# Nanobody edits against an Actinomycetes ANTAR domain-containing protein

The target was an ANTAR domain-containing protein from Actinomycetes.

Target sequence: MTVLLDDAVTSALSHIRTGSPEHVREDLREALTSTGPVPREAIAYVEAADEHLAYGEVMEARMLLTVAHRLLAPSPLQPAAVQPAVVLPTQVSPPTTPIRV

Starting nanobody (VHH), numbered sequentially along the chain: QVKLQESGGGLVQPGESLTLSCAVSVRISGSWTLGWYRQAPGKQREMVASIFGRSLINYLDSVKGRFTVSRDNTKNTVKLQMNSLKPEDTAIYYCNANNPLGGLRYDYWGQGTQVTVSS

This is the structural model for those sequences.
Amino acid sequence: MTVLLDDAVTSALSHIRTGSPEHVREDLREALTSTGPVPREAIAYVEAADEHLAYGEVMEARMLLTVAHRLLAPSPLQPAAVQPAVVLPTQVSPPTTPIRV
Amino acid sequence: QVKLQESGGGLVQPGESLTLSCAVSVRISGSWTLGWYRQAPGKQREMVASIFGRSLINYLDSVKGRFTVSRDNTKNTVKLQMNSLKPEDTAIYYCNANNPLGGLRYDYWGQGTQVTVSS
């Protein structure tokens, strides 16, 4: 049975505040294995969200799933040319020389 | 503080292979963008490979099919497998990590490792 990734992301967003992270993760992973053609970026954001849920990091997962949801919508979206996590805080481009932290 | 440490550089002949490794001092979360950049003498730094999540991978056109980036979250490492090396691949290779969840304005960078390909 094919599970639409958009439906799984929408369901996950509904349950992530009140539900079990384990059930949300299981649903997302199932959708990822059975999904039809979707943008590569949407898949990557769902995978990243799943990883954060493994650590109980619900707020980070919600942010990533919100981006995935927008990427799965039929309306035009601005692709992330440099910044895959567009919904997250703004990042500047790397300088031409390395910076040590 | 986050530290990145590259290893695996060296002197090789054309057609040979090298594996670069980058150890990250903290857990690599799913939202990190990890990658490799290089800078040849007298040239501007250029992105060689990047990876976000498990499956969003991009390469510089001139290295596609020869280089492979991967991440190992259990070891907090990023690797660059470089096959079929050419003299034009000679450069200092830098590991890069971007942590968007920290609100930081800058990426994290390693010190670089020299790769020299000469006949």

All structures and binding effects reported here, however plausible, are computed predictions rather than measurements.

## G53A

G53A, in the binder's CDR2, was a predicted winner over the starting design for binding the target. Gly53 had only grazed target Glu47, whereas Ala53, in a shifted pose, rested against Ala44 and Ala48 of the same target helix. The added methyl probably filled space left by these small nonpolar side chains. This design became the running best.

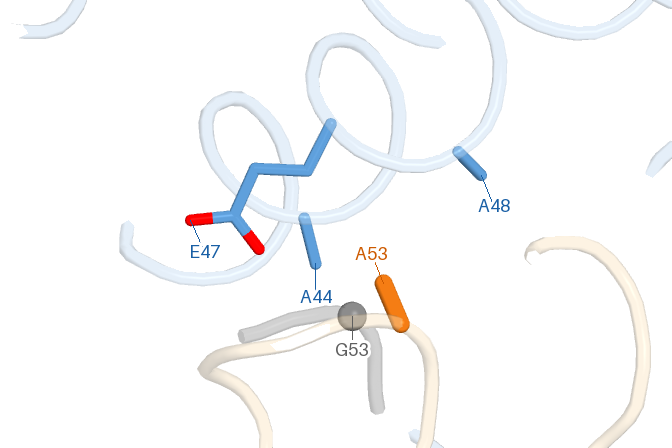
G53A with target Ala44, Glu47 and Ala48; close-ups show the old side chain in gray, the new one in orange and target residues in blue. The close-ups each come from a single predicted structure, whose polar contacts are dashed; only those that persist from model to model count as bonds in the text.

## R54D

Introducing R54D into CDR2 sharply decreased the binder's predicted affinity. Arg54 had lain against target Glu47 and formed a backbone hydrogen bond with it. The aspartate design could not be placed reliably on the target, so its contacts were unknown. Repulsion between the new carboxylate and Glu47 was a likely cause, and the edit was dropped.

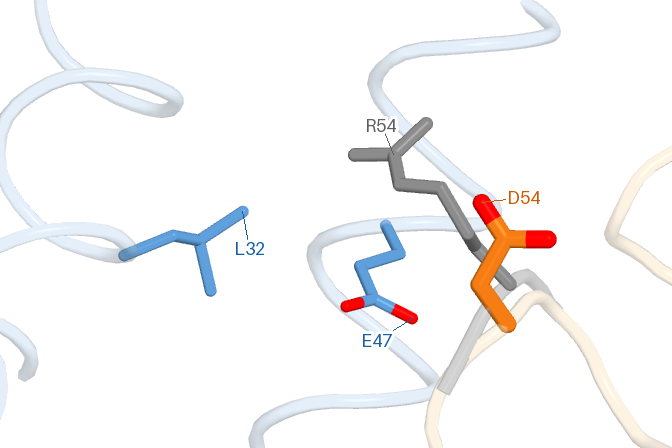
R54D with target Leu32 and Glu47.

## S55W

The binder bearing S55W, also in CDR2, was predicted to stick to the target far worse than the running best. Ser55 had held target Glu47 through both backbone and side-chain hydrogen bonds. No dependable pose emerged with tryptophan, whose bulky ring presumably could not stand in for a small hydroxyl. Serine was retained.

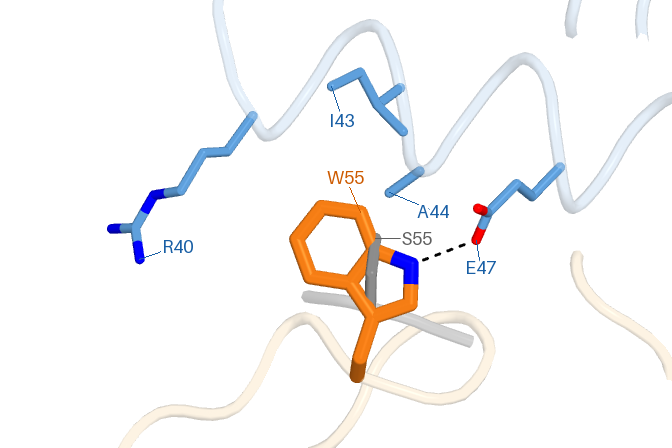
S55W with target Arg40, Ile43, Ala44 and Glu47.

## R54Y

When R54Y was made, the running best remained the better predicted binder. In an altered pose, Tyr54 kept the backbone hydrogen bond to target Glu47 and added a hydrogen bond to target Glu51, but lost arginine's packing against Glu47. Together with R54D, this suggested that the acidic patch preferred a positive side chain to a neutral one, and tolerated a negative one least.

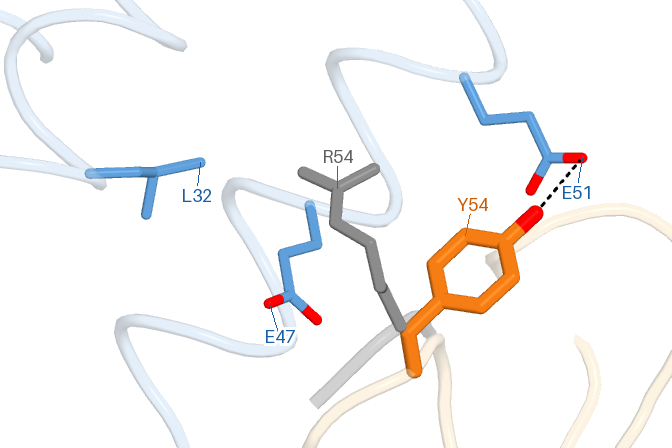
R54Y with target Leu32, Glu47 and Glu51.

## R27P

R27P, in CDR1, was a predicted loser against the running best. Arg27 had leaned on target Tyr55 and formed a salt bridge with target Glu57. Pro27 made no lasting contact, and the binder moved. Proline lacks arginine's reach and charge and also restricts the backbone, any of which may have mattered. The edit was discarded.

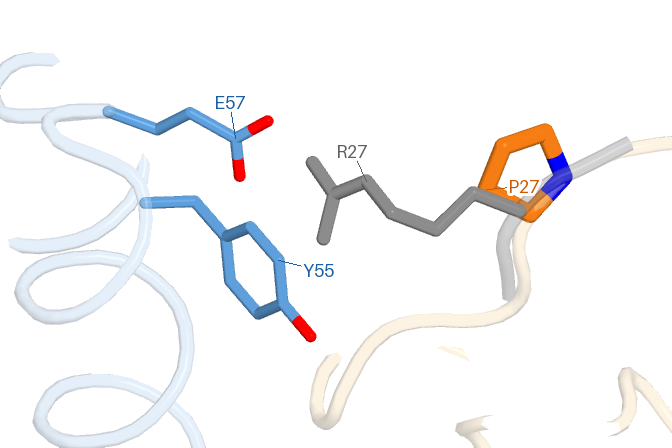
R27P with target Tyr55 and Glu57.

## L101F

Introducing L101F into CDR3 increased the binder's predicted affinity. Leu101 had touched target Glu60 and Met63. Phe101 kept both contacts and, as the pose adjusted, also reached target His52 and Leu64. The broader aromatic ring apparently covered more of this partly hydrophobic helical surface. G53A+L101F became the running best.

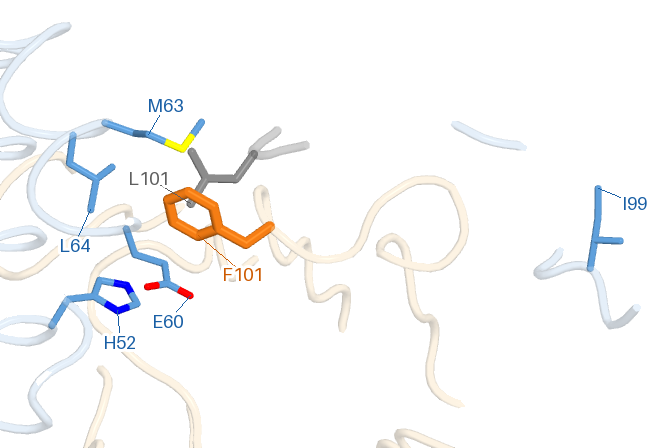
L101F with target His52, Glu60, Met63, Leu64 and Ile99.

## S31A

The binder bearing S31A, in CDR1, was predicted to stick better than the running best. Ser31 had hydrogen-bonded to target His52 and packed against both His52 and Leu64. In a shifted pose, Ala31 stayed against Leu64 and engaged His52 through a backbone hydrogen bond. Elsewhere, binder Ser29 lost a hydrogen bond to His52, while binder Ala53 regained contact with target Ala48.

The hydroxyl thus seemed dispensable, and a methyl may have suited the neighbouring leucine better. S31A+G53A+L101F was carried forward as the running best.

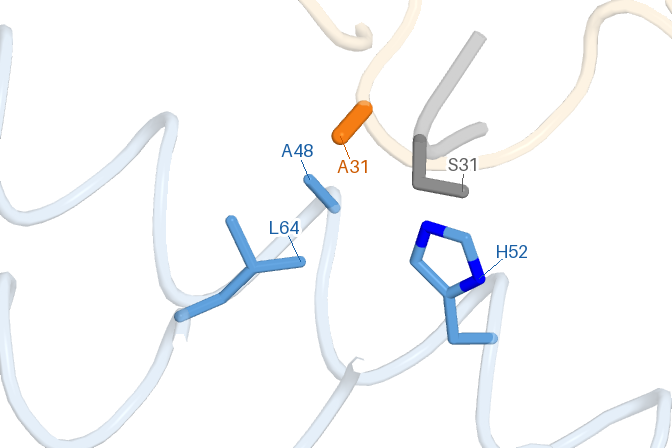
S31A with target Ala48, His52 and Leu64.

## A53G

When A53G restored the original CDR2 glycine, the running best was by far the better predicted binder. Packing against target Ala44 and Ala48 disappeared and the pose changed. Backbone hydrogen bonds were lost from binder Ala31 to target His52 and from binder Arg54 and Ser55 to target Glu47, although binder Ser29 recovered its bond to His52. In agreement with G53A, the methyl appeared to help seat both loops on the helix.

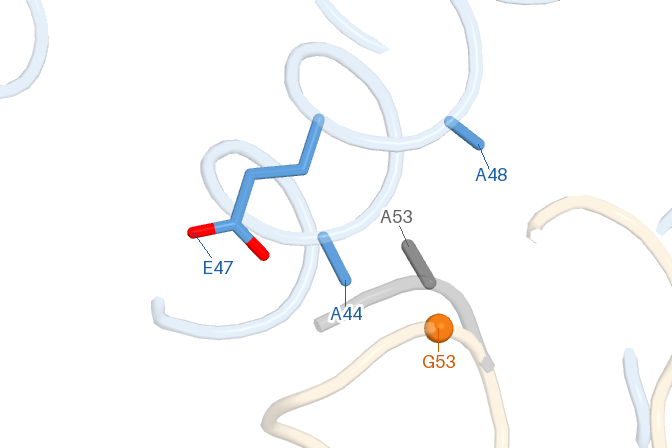
A53G with target Ala44, Glu47 and Ala48.

## G30R

G30R, in CDR1, was a predicted loser by a wide margin. Gly30 had formed a backbone hydrogen bond with target Glu51, but the arginine design yielded no trustworthy pose. Although a positive charge might seem suited to a nearby glutamate, this close approach probably left little room for a long side chain. Glycine was kept.

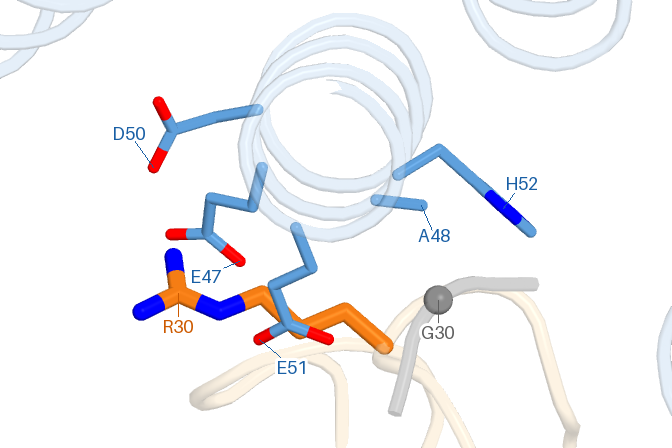
G30R laid onto the earlier design's pose, with target Glu47, Ala48, Asp50, Glu51 and His52.

## T33V

Introducing T33V into CDR1 left predicted affinity essentially unchanged. Thr33 had rested on Pro89 in a target loop, whereas the similarly sized but nonpolar valine made no consistent contact. Neither that contact nor the threonine hydroxyl seemed to contribute much. The edit was not carried forward.

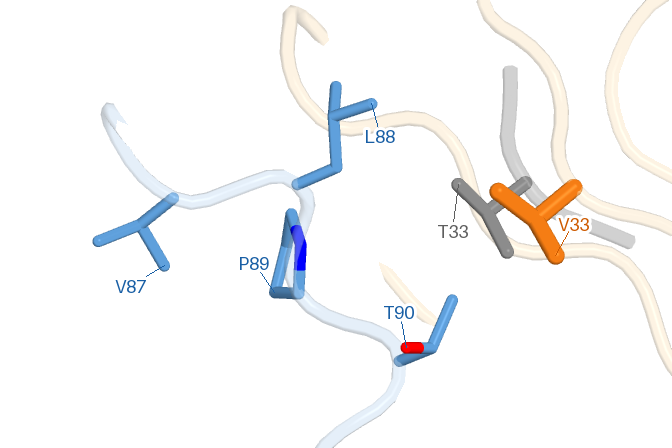
T33V with target Val87, Leu88, Pro89 and Thr90.

## S29W

The binder bearing S29W, in CDR1, was expected to stick far worse than the running best. Ser29 had packed against target Glu51, and Trp29 extended this to target His52 and Glu57. However, the pose shifted, and the binder lost Arg27's salt bridge to Glu57, Ala31's backbone hydrogen bond to His52 and Ala53's contact with target Ala48. The large ring apparently gained its contacts at the expense of more valuable ones, and the edit was rejected.

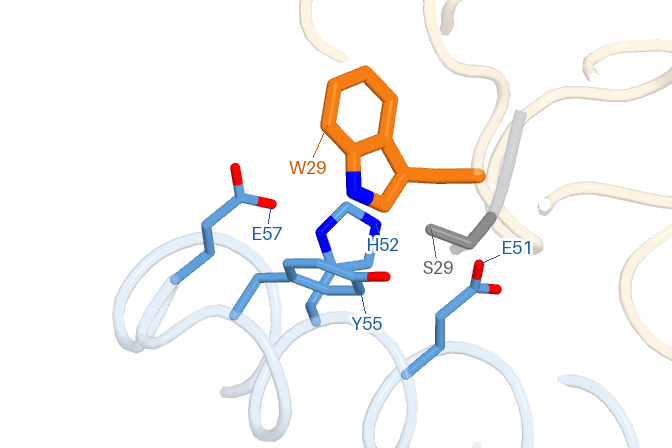
S29W with target Glu51, His52, Tyr55 and Glu57.

## Y106V

When Y106V was made in CDR3, the running best was roughly matched in predicted binding. Tyr106 had lain against target Pro98, and the shorter valine found no stable partner. Aromatic rings often stack favorably on proline, but this loop contact appeared to add little. The running best kept its tyrosine.

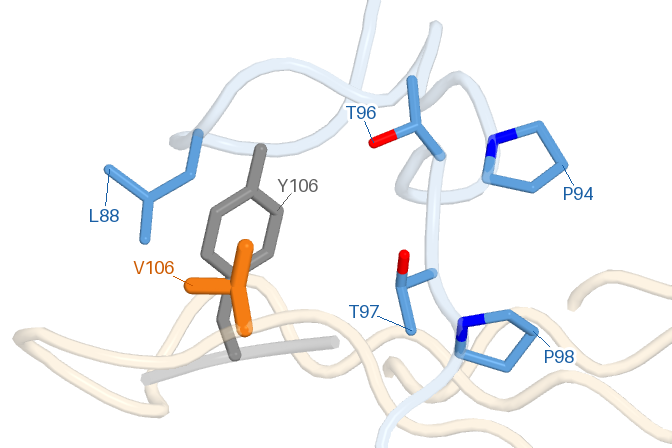
Y106V with target Leu88, Pro94, Thr96, Thr97 and Pro98.

## G30Q

G30Q was a heavy loser for predicted binding. Gln30 preserved the backbone hydrogen bond to target Glu51 and added packing against target Ala48 and Glu51. The binder moved, however, losing Ala31's backbone bond to target His52, Ala53's contact with Ala48 and Arg54's packing against target Glu47, while its Ser29 gained a hydrogen bond to His52. As with G30R, the position seemed to need glycine's small size or backbone freedom, and the edit was dropped.

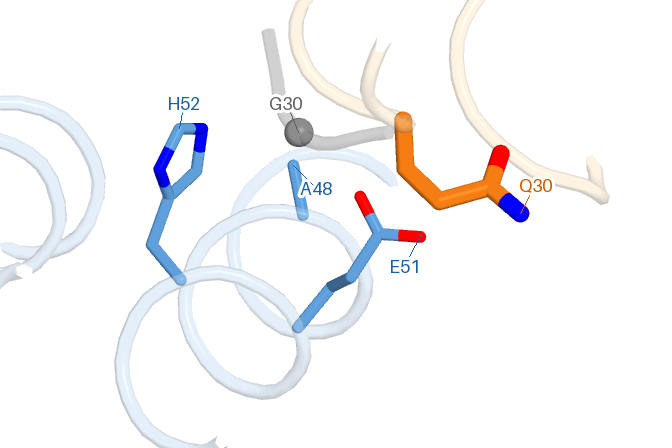
G30Q with target Ala48, Glu51 and His52.

## S55F

Introducing S55F decreased the binder's predicted affinity. Phe55 exchanged serine's hydrogen bonds to target Glu47 for packing against target Arg40, Ile43 and Ala44. In the new pose, binder Ser29 touched and hydrogen-bonded to target His52. Meanwhile, the binder lost Ala31's backbone bond to His52, Arg54's backbone bond to Glu47 and Ala53's contact with target Ala48. Both aromatic edits at this position suggested that bulk could not replace the polar grip on Glu47, and Ser55 stayed.

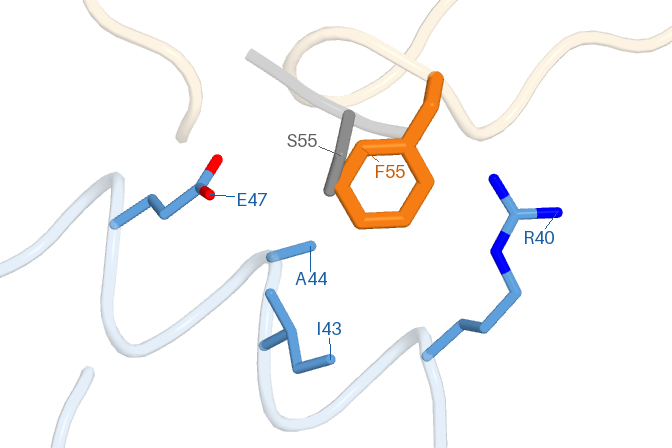
S55F with target Arg40, Ile43, Ala44 and Glu47.

## G103T

The binder bearing G103T, in CDR3, was predicted to stick worse than the running best. Gly103 had only brushed target Pro98, and Thr103 made no persistent contact in the shifted pose. The contacts did not explain the loss, though a branched residue may have disturbed the loop's shape. The edit was not kept.

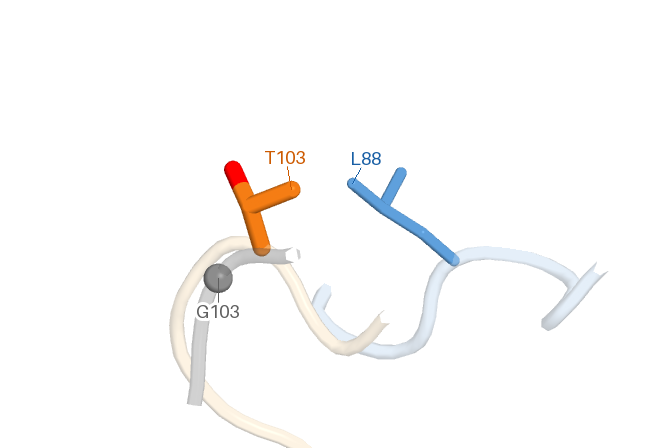
G103T with target Leu88, the old binder laid onto the new pose.

## S29N

When S29N was made, the running best remained much the better predicted binder. The pose changed, and Asn29 traded serine's packing against target Glu51 for packing and a hydrogen bond with target His52. Binder Ala31 also gained packing against His52. These contacts alone did not account for so large a drop. Taken with S29W, the result suggested that side chains larger than serine unsettled the placement of CDR1.

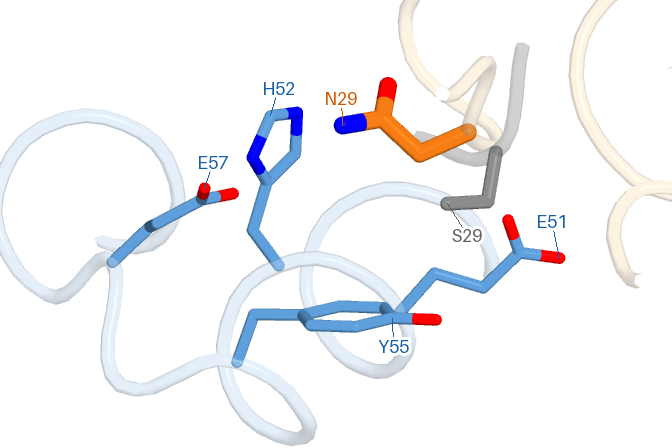
S29N with target Glu51, His52, Tyr55 and Glu57.

## S31A+G53A+L101F

The best design overall carried S31A+G53A+L101F. It was predicted to bind far better than the starting nanobody, and its interface was modelled with moderate confidence.

Final sequence: QVKLQESGGGLVQPGESLTLSCAVSVRISGAWTLGWYRQAPGKQREMVASIFARSLINYLDSVKGRFTVSRDNTKNTVKLQMNSLKPEDTAIYYCNANNPFGGLRYDYWGQGTQVTVSS

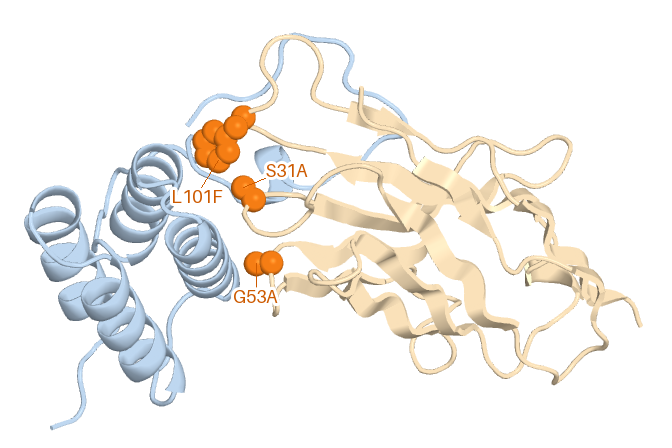
The whole final complex, with the target in pale blue, the binder in pale orange and the side chains changed by S31A+G53A+L101F as orange spheres.

## What the predictions favored

The predictions favored a close fit to the target's helical surface, especially from Arg40 to Tyr55. In CDR2, this meant a small nonpolar Ala53 against target Ala44 and Ala48, with a positive Arg54 and a small polar Ser55 holding target Glu47. In the final model, Arg54 also formed a salt bridge there. Binder Phe52 and Leu56 packed along the same helix and Ile57 made a backbone hydrogen bond to target Arg40, but these positions were not varied.

In CDR1, the favored residues were a long, positive Arg27 at target Tyr55 and Glu57, compact Ser29 and Gly30 beside target Glu51, and Ala31 at target His52 and Leu64. An introduced aromatic ring helped only at CDR3 position 101, where phenylalanine spanned target His52, Glu60, Met63 and Leu64. Contacts from binder Thr33 and Tyr106 to the target's loop prolines appeared dispensable.

The predictions argued against enlarging binder positions 29, 30, 55 or 103, replacing Arg27 or Arg54, and removing the methyl at position 53. Extra local contacts did not improve predicted binding when they came at the cost of the backbone hydrogen bonds to target Glu47 or His52.